Antibody recognition of a Weissella DUF2969 domain-containing protein

The target is a DUF2969 domain-containing protein from Weissella, possibly a single domain of it: MARNNKPVAVEMIDAADGRTEVKINKVSLGFVDDTNKITFSDGRTNSASDFDEAVAMLIADFNLHH

The starting antibody Fv, with VH and VL each numbered sequentially, is: VH: QVQLQESGPGLVKPSETLSLTCTVSGGSSSWRVGSWGWIRQPPGKGLEWIGSIGRGGITTYNPSLKSRVTISVDTSKNQFSLKMNSMTAADTAVYYCARLPQVFPINVPIYAITVNSYWGQGTLVTVSS VL: QSALTQPPSVSGAPGQRVAISCTGSSANIGAYDNVHWYQQLPRTAPKLLIYGNSNRPSGVPDRFSGSQSGTSASLVITGLQPEDEADYFCQSEDTSTGDDVFGTGTKVTVL

A model of the two together, with the target as the first chain:
Amino acid sequence: MARNNKPVAVEMIDAADGRTEVKINKVSLGFVDDTNKITFSDGRTNSASDFDEAVAMLIADFNLHH
Amino acid sequence: QVQLQESGPGLVKPSETLSLTCTVSGGSSSWRVGSWGWIRQPPGKGLEWIGSIGRGGITTYNPSLKSRVTISVDTSKNQFSLKMNSMTAADTAVYYCARLPQVFPINVPIYAITVNSYWGQGTLVTVSS
Amino acid sequence: QSALTQPPSVSGAPGQRVAISCTGSSANIGAYDNVHWYQQLPRTAPKLLIYGNSNRPSGVPDRFSGSQSGTSASLVITGLQPEDEADYFCQSEDTSTGDDVFGTGTKVTVL
Repeated sequence: MARNNKPVAVEMIDAADGRTEVKINKVSLGFVDDTNKITFSDGRTNSASDFDEAVAMLIADFNLHH
Repeated sequence: QVQLQESGPGLVKPSETLSLTCTVSGGSSSWRVGSWGWIRQPPGKGLEWIGSIGRGGITTYNPSLKSRVTISVDTSKNQFSLKMNSMTAADTAVYYCARLPQVFPINVPIYAITVNSYWGQGTLVTVSS
Repeated sequence: QSALTQPPSVSGAPGQRVAISCTGSSANIGAYDNVHWYQQLPRTAPKLLIYGNSNRPSGVPDRFSGSQSGTSASLVITGLQPEDEADYFCQSEDTSTGDDVFGTGTKVTVL
């Protein structure tokens, strides 16, 4: 039984405007600011209660749309 | 671009407390991301991690130093600080503040890694009578 | 673990290949992509050279490469240049405690 469950790195990158950019495999998922406001790669926005939730929302959106 | 600068005394007497501050400038506001730490290097020797403030505001300390070290952050001033009690001659070193990469699990097999690293120029602290 | 183990020195002629080992444990080097490498030129702060085992930050030449297997990691410098003469440190994080650890350091000498 072949296992295809390789680790997946989510890169967190400082953007010049002070937001954190979140990437998987060099594809930008979007940004999170210091109030946990999310900007998705297509320009939609949302808000989270903390940073970890914001990152989880970006990952969930990515999984649904690719 | 993000810059870190250490400030504090260059000379500390034995048994006294070292107090250093790191000021972060240049537009980054990513205090919740990565590991913001203090590292020291005795002259001619290697790097020793002292402690860090990381994700969720959680502080971690080198177990060998933990009993005498406190690290704190003041996000309103973009500063984080080191206090180290009971200094001895063995504590003479260059002290760096830095933002270190941090790796942590999200949901197997997904994990996070912070990409950017920044270091201050270092400040020599001498412990002498 | 108080320090990751590195050889104290390695040397090579200009244009040659050198490799630096870094040995730790399953909790640090053996977990995820958890090895970082720094170059420290004389009288300067360390500079991040490799993150997450094998990734180069922007501006780092591709003659620097990193790899990891088991509880060990390696930094390889190909096409060795005189300006590569420096101290090199690995660093990792215990993912269960959050404790960081640096390697003992390796001096690279260009002959």

All structures and effects on binding described here come from computation, and none has been measured.

Step 1. VH V33I/P109V leaves computed binding about level, and the starting design remains the baseline. In CDR-H1, Ile33 still lies against target Phe51 but exchanges Met12 for Thr20. In CDR-H3, Val109 keeps the backbone hydrogen bond to target Val8, while its side chain moves from Asn5 to Met1. VH Ile110 picks up target Val10. Contacts are mostly traded, which may explain the even result.

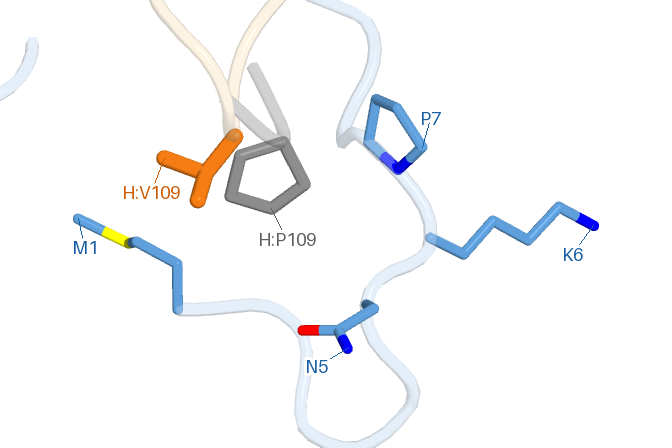
VH P109V near target Met1, Asn5, Lys6 and Pro7, with the old side chain gray, the new one orange and target residues blue. Here and below, any dashes link polar atoms that lie close in one sampled model; the text follows the consensus of the predictions, so the two can differ.

Step 2. VH R32H/N116H ranks worse and is dropped. VH Arg32 hydrogen-bonds to the target backbone at Asp33 and Asp34, whereas the shorter histidine rests on Phe51 instead. VH His116 touches target Ile13 and Asp14 but lacks the asparagine's bond to the Asp14 backbone. Both edits replace directional bonds with simple packing, and either could be responsible.

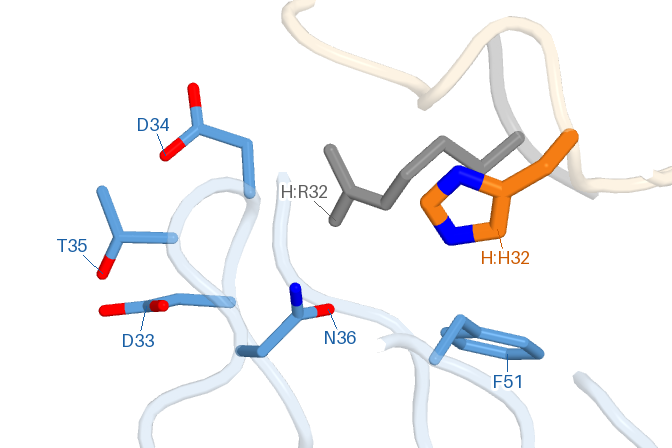
VH R32H with target Asp33, Asp34, Thr35, Asn36 and Phe51.

Step 3. With VH S29R/F104P, predicted affinity is lower, so the baseline stands. The small hydroxyl of VH Ser29 bonds to the backbone of target Gly18, but the long arginine finds no lasting partner. Proline at VH 104 gives up the phenylalanine's hydrophobic contact with target Met12, and nearby VH Ile106 leaves Val10. Nothing appears to repay these losses.

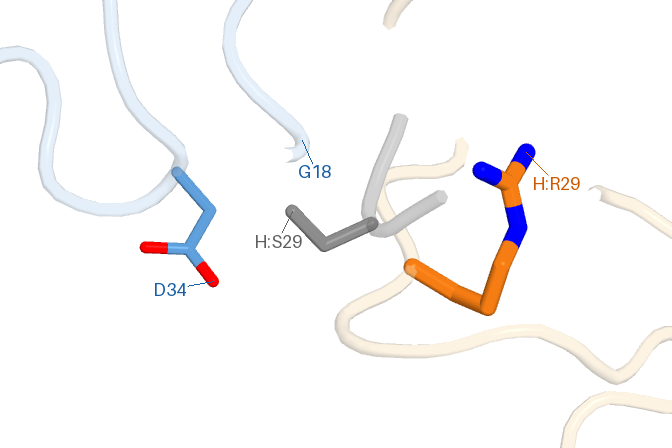
VH S29R with target Gly18 and Asp34.

Step 4. VH Y111H/Y118W brings a predicted loss and is set aside. VH His111 preserves the backbone bonds to target Val8 and Val10 and still covers Pro7 and Ala9, though it no longer packs against Val8. VH Trp118 stays beside target Asp14 without the tyrosine's hydrogen bond. A hydroxyl is a good donor to a carboxylate, so its removal is a plausible cost.

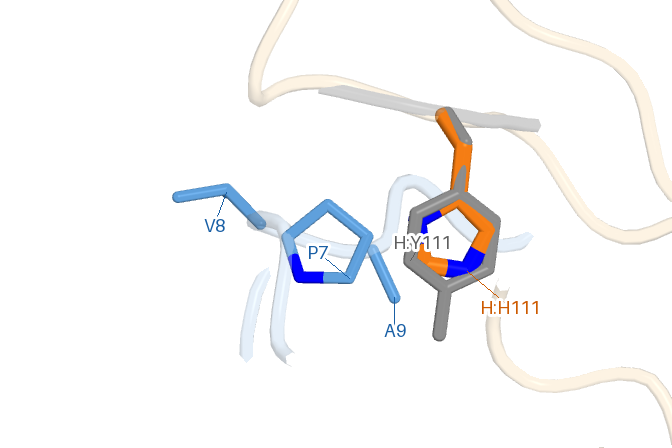
VH Y111H beside target Pro7, Val8 and Ala9.

Step 5. Computed binding goes up with VH Y111V/VL Y51G, which becomes the baseline. VH Val111 retains the backbone bonds to target Val8 and Val10, with side-chain packing reduced to Ala9. Glycine at VL framework position 51 abandons the tyrosine's hydrogen bond and packing with target Glu11. Elsewhere, VH Arg32 gains a bond to target Asn36, VH Ile106 and Ile113 lose contact with Val10 and Glu11 respectively, and VL Asp33 comes close to the similarly charged Glu11. These contacts do not account for the gain. Valine's preference for extended backbone may help CDR-H3 pair with the target strand, but neither edit is tested alone.

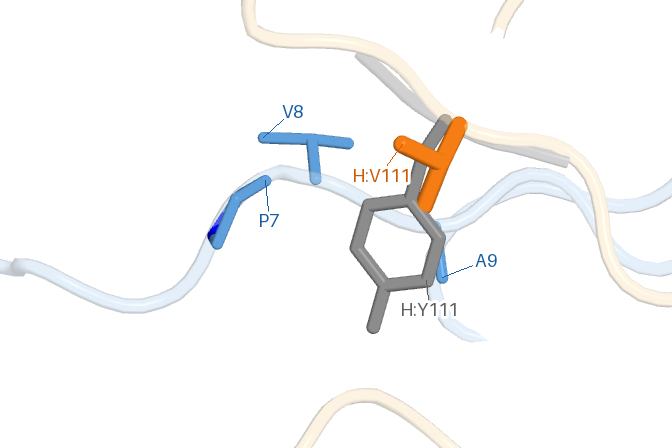
VH Y111V beside target Pro7, Val8 and Ala9.

Step 6. For VH P109I/Y118L, the predicted effect is strongly negative, and the pair is discarded. VH Ile109 loses the backbone bond to target Val8. Leucine, having no polar group, offers target Asp14 nothing from VH 118, and VH Asn116 also loses its bond there. The loop seems to loosen at both ends of the target strand. Branching at position 109 is unlikely to be the whole cause, since valine keeps the bond in step 1.

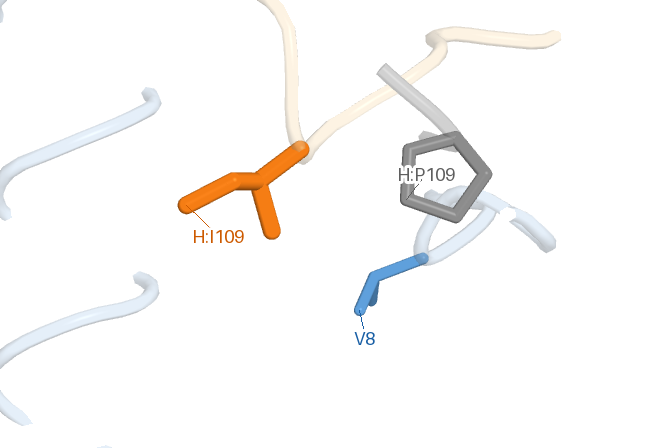
VH P109I near target Val8, with the old binder laid onto the new pose.

Step 7. VH R32L/Y118F ranks far worse than the baseline and is not kept. VH Leu32 cannot reproduce the arginine's hydrogen bond to target Asn36 and only grazes Phe51. VH Phe118 keeps a ring against target Asp14 but has no hydroxyl to bond with it. Hydrophobic replacements appear poorly suited to at least one of these polar sites.

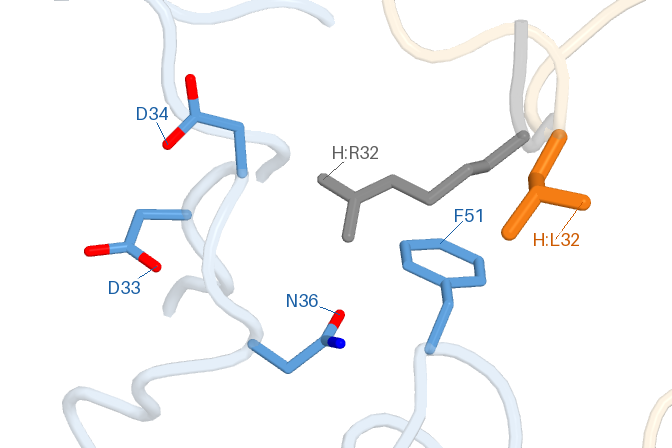
VH R32L with target Asp33, Asp34, Asn36 and Phe51.

Step 8. A large predicted loss follows VH F104V/I113Y, leaving the baseline unchanged. VH Val104 still touches target Met12, and VH Tyr113 keeps the isoleucine's contact with Ala9 and its backbone bonds to Val10 and Met12. VH Ala112 even gains Val10, while VL Asp33 is no longer close to Glu11. The contacts leave this result unexplained.

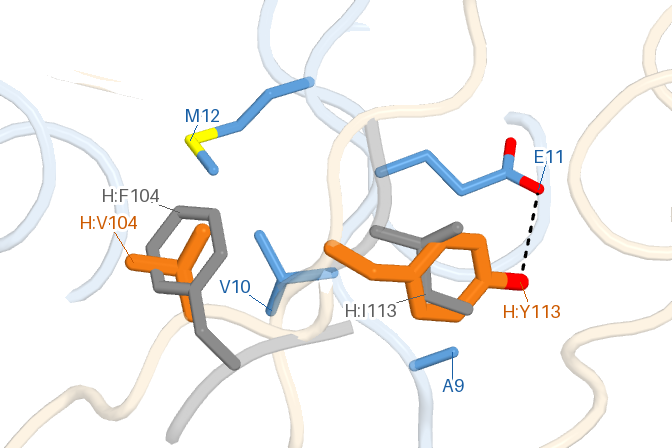
VH I113Y and F104V with target Ala9, Val10, Glu11 and Met12.

Step 9. VH P109T/VL G52K lowers predicted affinity and is not carried forward. VH Thr109 maintains the backbone bond to target Val8. In CDR-L2, where glycine only brushes target Glu11 and Lys26, Lys52 forms a salt bridge with Glu11, and the like-charge approach of VL Asp33 disappears. These changes look favorable and do not explain the loss. An exposed salt bridge may simply repay too little of the cost of displacing water and ordering a lysine.

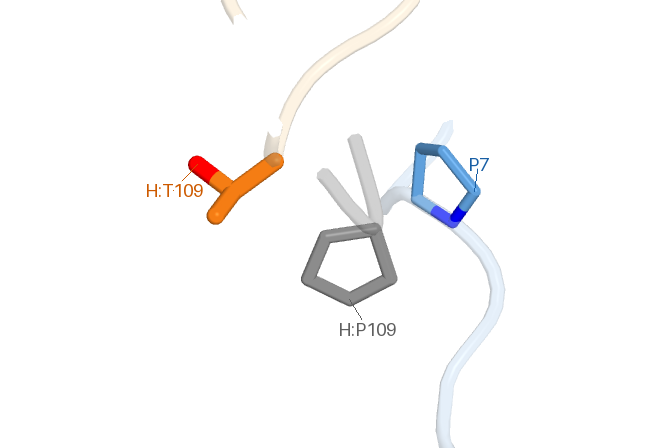
VH P109T near target Pro7.

Step 10. Computed binding goes down sharply with VH N116L/VL G52N, and the baseline holds. VH Leu116 lies against target Ile13 and Asp14 but, like histidine in step 2, lacks the bond to the Asp14 backbone. VL Asn52 adds a hydrogen bond to target Glu11, and VL Asp33 is again clear of that residue. The lost bond at VH 116 is one suspect. VL 52 is another, since both replacements of its glycine engage Glu11 yet belong to pairs that fare worse.

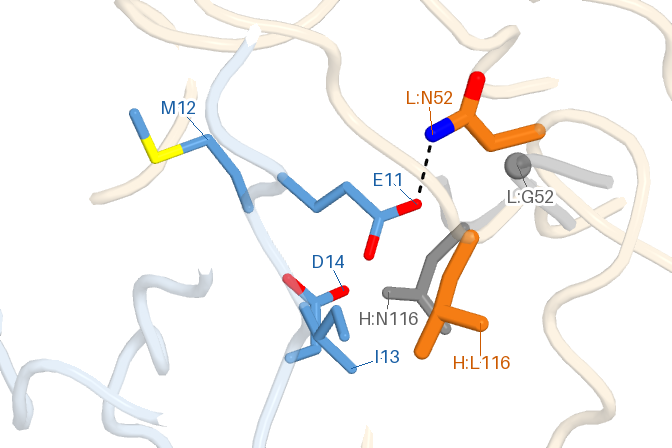
VH N116L and VL G52N with target Glu11, Met12, Ile13 and Asp14.

Step 11. VH P109V/VL D33G gives a predicted gain and is adopted as the baseline. VH Val109 holds the same backbone bond to target Val8 as proline. In CDR-L1, glycine removes the aspartate's salt bridges to target Lys6 and Lys26, along with its unfavorable proximity to Glu11. Relief of repulsion could contribute, although that proximity also vanishes in steps 8 to 10 without a net benefit. P109V is part of a neutral pair in step 1, which hints at D33G, but the different partner and background prevent a firm assignment.

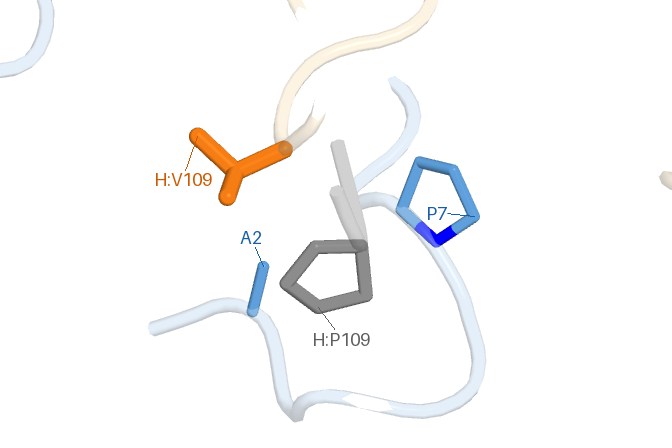
VH P109V near target Ala2 and Pro7.

Step 12. Predicted affinity is much lower for VH I110Y/I113E, which is rejected. VH Ile110 sits against target Val10 and the helix residue Ile59. Tyrosine leaves this hydrophobic patch for Pro7 and makes a backbone bond to Val8, while VH Val109 loses its own. VH Glu113 forfeits the backbone bonds to target Val10 and Met12, perhaps because an acid is unwelcome near Glu11. The pose shifts, and VH Ser29 and Arg32 lose their contact and bond with target Asp34. New packing by VH Val33, Ile106 and Val111 apparently cannot offset the disrupted strand pairing.

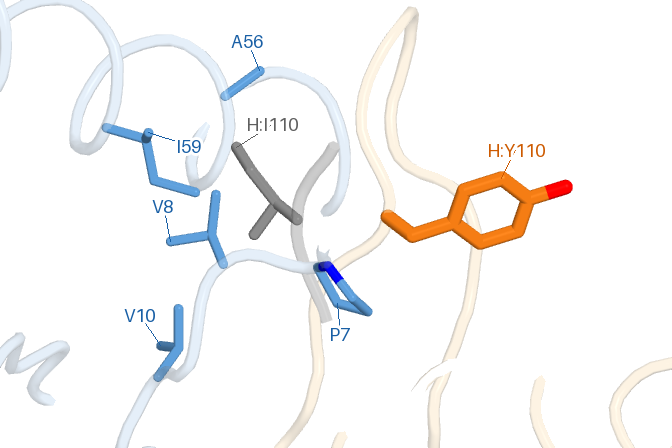
VH I110Y with target Pro7, Val8, Val10, Ala56 and Ile59.

Step 13. VH A112V/VL Y32S has a strongly negative predicted effect and goes no further. VH Val112 adds target Val10 to the alanine's contact with Met12. VL Ser32 loses the tyrosine's faint contacts with target Lys6, Pro7 and Ala9, and VH Arg32 loses its bond to the Asp34 backbone. Valine may crowd a space suited to alanine, but the contacts explain the size of the loss poorly.

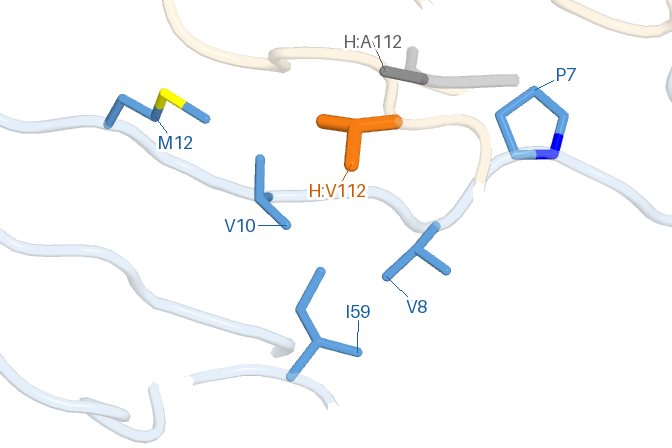
VH A112V with target Pro7, Val8, Val10, Met12 and Ile59, the old binder laid onto the new pose.

Step 14. With VH N116R/Y118W, the design ranks far worse, and the baseline is retained. Although arginine might seem a natural partner for target Asp14, VH Arg116 lies against Glu11, and VH Trp118 makes no sustained contact. Both positions thus lose their hydrogen bonds to Asp14. The pose moves, costing the bond of VH Arg32 and the packing of Ser29 at target Asp34, as well as the contact of VH Ile110 with Val10. Precise bonding seems to matter more here than complementary charge.

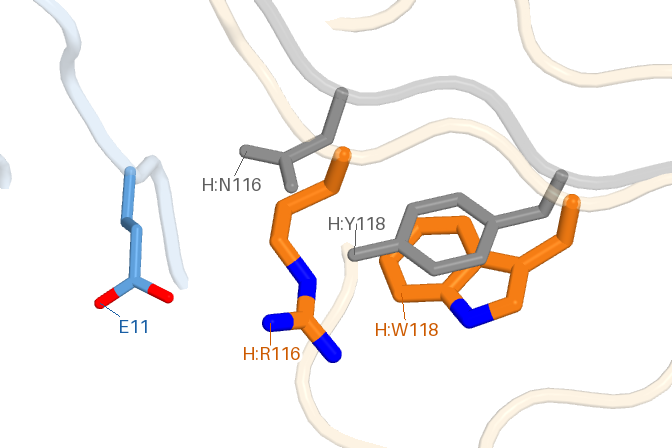
VH N116R and Y118W with target Glu11, the old binder laid onto the new pose.

Step 15. VH R55H/Y118I produces a large predicted loss and is dropped. In CDR-H2, Arg55 forms a salt bridge with Asp52 on a target helix, and the shorter, mostly neutral histidine manages only a hydrogen bond. VH Ile118, like leucine before it, disengages from target Asp14. Weaker pairing with either aspartate could underlie the result.

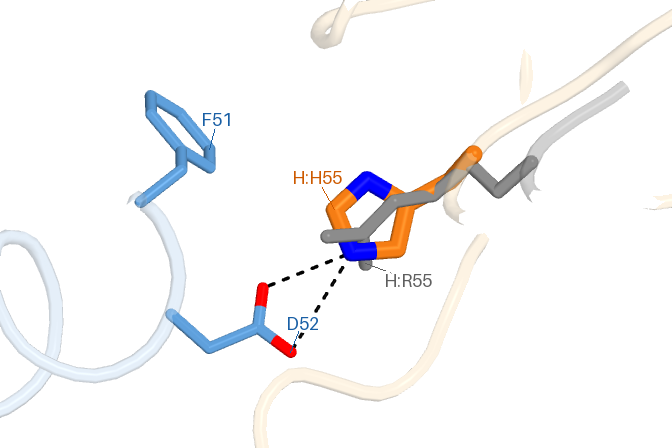
VH R55H with target Phe51 and Asp52.

Step 16. Computed binding goes down with VL Y32W/S54L, so neither edit is kept. The larger ring of VL Trp32 turns glancing contacts with target Lys6 and Pro7 into real packing, while VL Leu54 loses the serine's marginal contact with Lys26. As in step 13, VH Arg32 loses its bond to the target Asp34 backbone, which may outweigh the added surface.

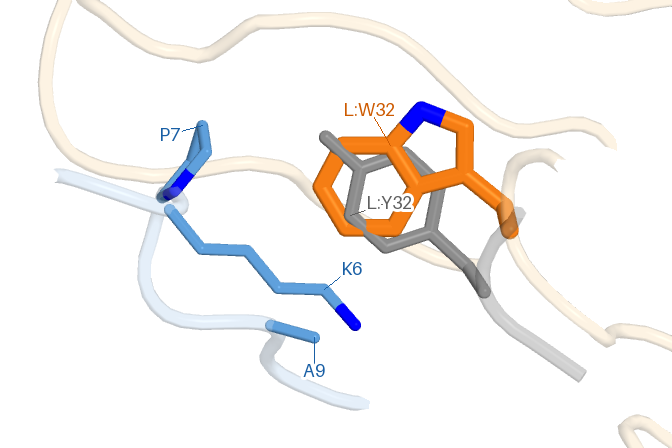
VL Y32W beside target Lys6, Pro7 and Ala9.

Step 17. VH V115W/Y118H ranks much worse and does not replace the baseline. VH Val115 fits against target Glu11 and Ile13 and makes a backbone bond to Met12. Tryptophan keeps only Ile13, and neighboring VH Thr114 loses Met12, suggesting that the bulky ring disturbs the pairing. VH His118, though polar, scarcely reaches target Asp14.

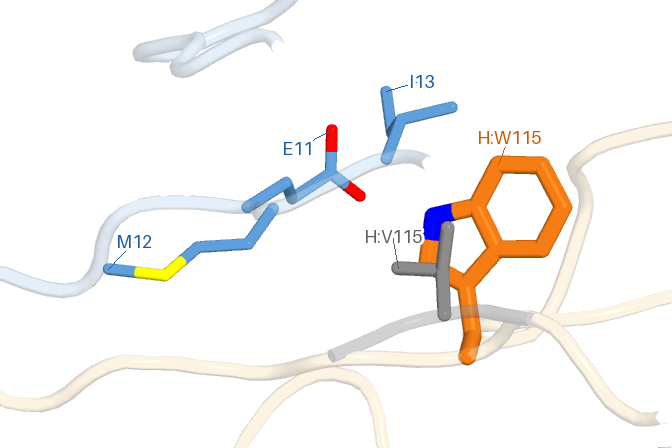
VH V115W with target Glu11, Met12 and Ile13.

Step 18. For VH V115P/VL A31P, predicted affinity is far lower, and the baseline stays. VH Pro115 still touches target Ile13 but loses Glu11 and the backbone bond to Met12. VL Pro31 rests on target Lys6 without the hydrogen bond made by the alanine backbone. Proline has no amide hydrogen and restricts the backbone, which could explain both lost bonds. Since tryptophan causes the same contact losses at VH 115, side-chain shape probably matters there too.

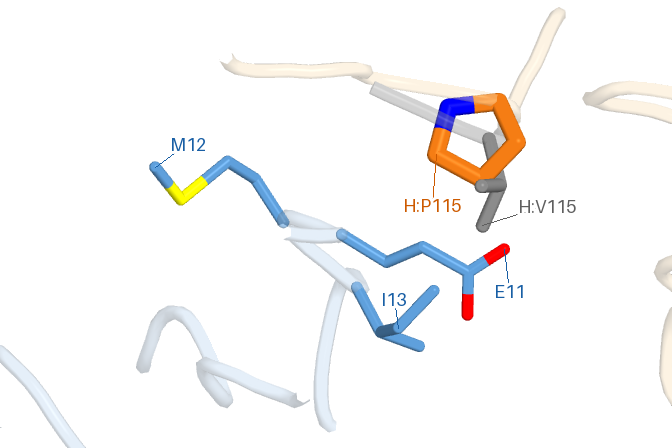
VH V115P with target Glu11, Met12 and Ile13.

The best design is the baseline from step 11, carrying VH P109V/Y111V and VL D33G/Y51G. It ranks better than the start, and its interface is predicted with confidence. Its sequence is: VH: QVQLQESGPGLVKPSETLSLTCTVSGGSSSWRVGSWGWIRQPPGKGLEWIGSIGRGGITTYNPSLKSRVTISVDTSKNQFSLKMNSMTAADTAVYYCARLPQVFPINVVIVAITVNSYWGQGTLVTVSS VL: QSALTQPPSVSGAPGQRVAISCTGSSANIGAYGNVHWYQQLPRTAPKLLIGGNSNRPSGVPDRFSGSQSGTSASLVITGLQPEDEADYFCQSEDTSTGDDVFGTGTKVTVL

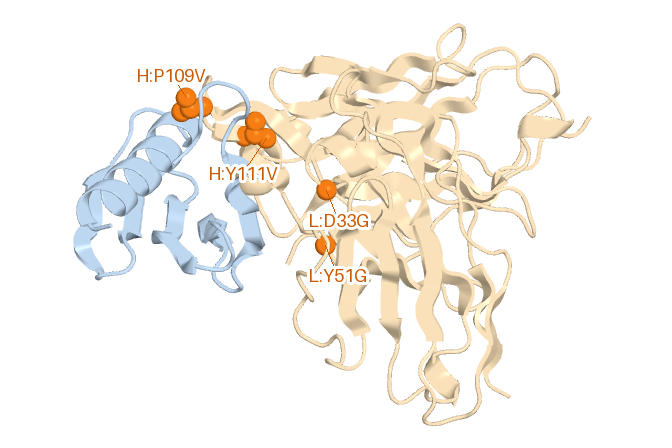
The final complex, with the target pale blue, the binder pale orange and side chains that differ from the start as orange spheres.

The predictions favor a binder that pairs backbone to backbone with the target strand at Val8, Val10 and Met12. VH Val109, Val111, Ile113 and Val115 supply this pairing with branched aliphatic side chains. Between them, VH Ile110 covers target Val10 and Ile59, while the compact Ala112 and Thr114 meet Met12. Against the helices, VH Val33 and Ile106 provide hydrophobic contact with target Phe51 and Val55.

Around this core, the preferred side chains are specific polar partners. Target Asp14 takes a salt bridge from VH Arg99 and hydrogen bonds from VH Asn116 and Tyr118, and every pair that replaces either of the last two ranks worse. Target Asp52 pairs with VH Arg55, the Asp34 loop with VH Ser28, Ser29 and Arg32, and Lys6 with the backbone of VL Ala31. Near target Glu11, the best design has glycine at VL 33, 51 and 52.

Because edits come in pairs, each preference is an inference. On that footing, the predictions argue against bulky rings at VH 110, 113 and 115, an acid at VH 113, proline where the backbone must donate a hydrogen bond, and trading the bonds to the target's aspartates for extra packing.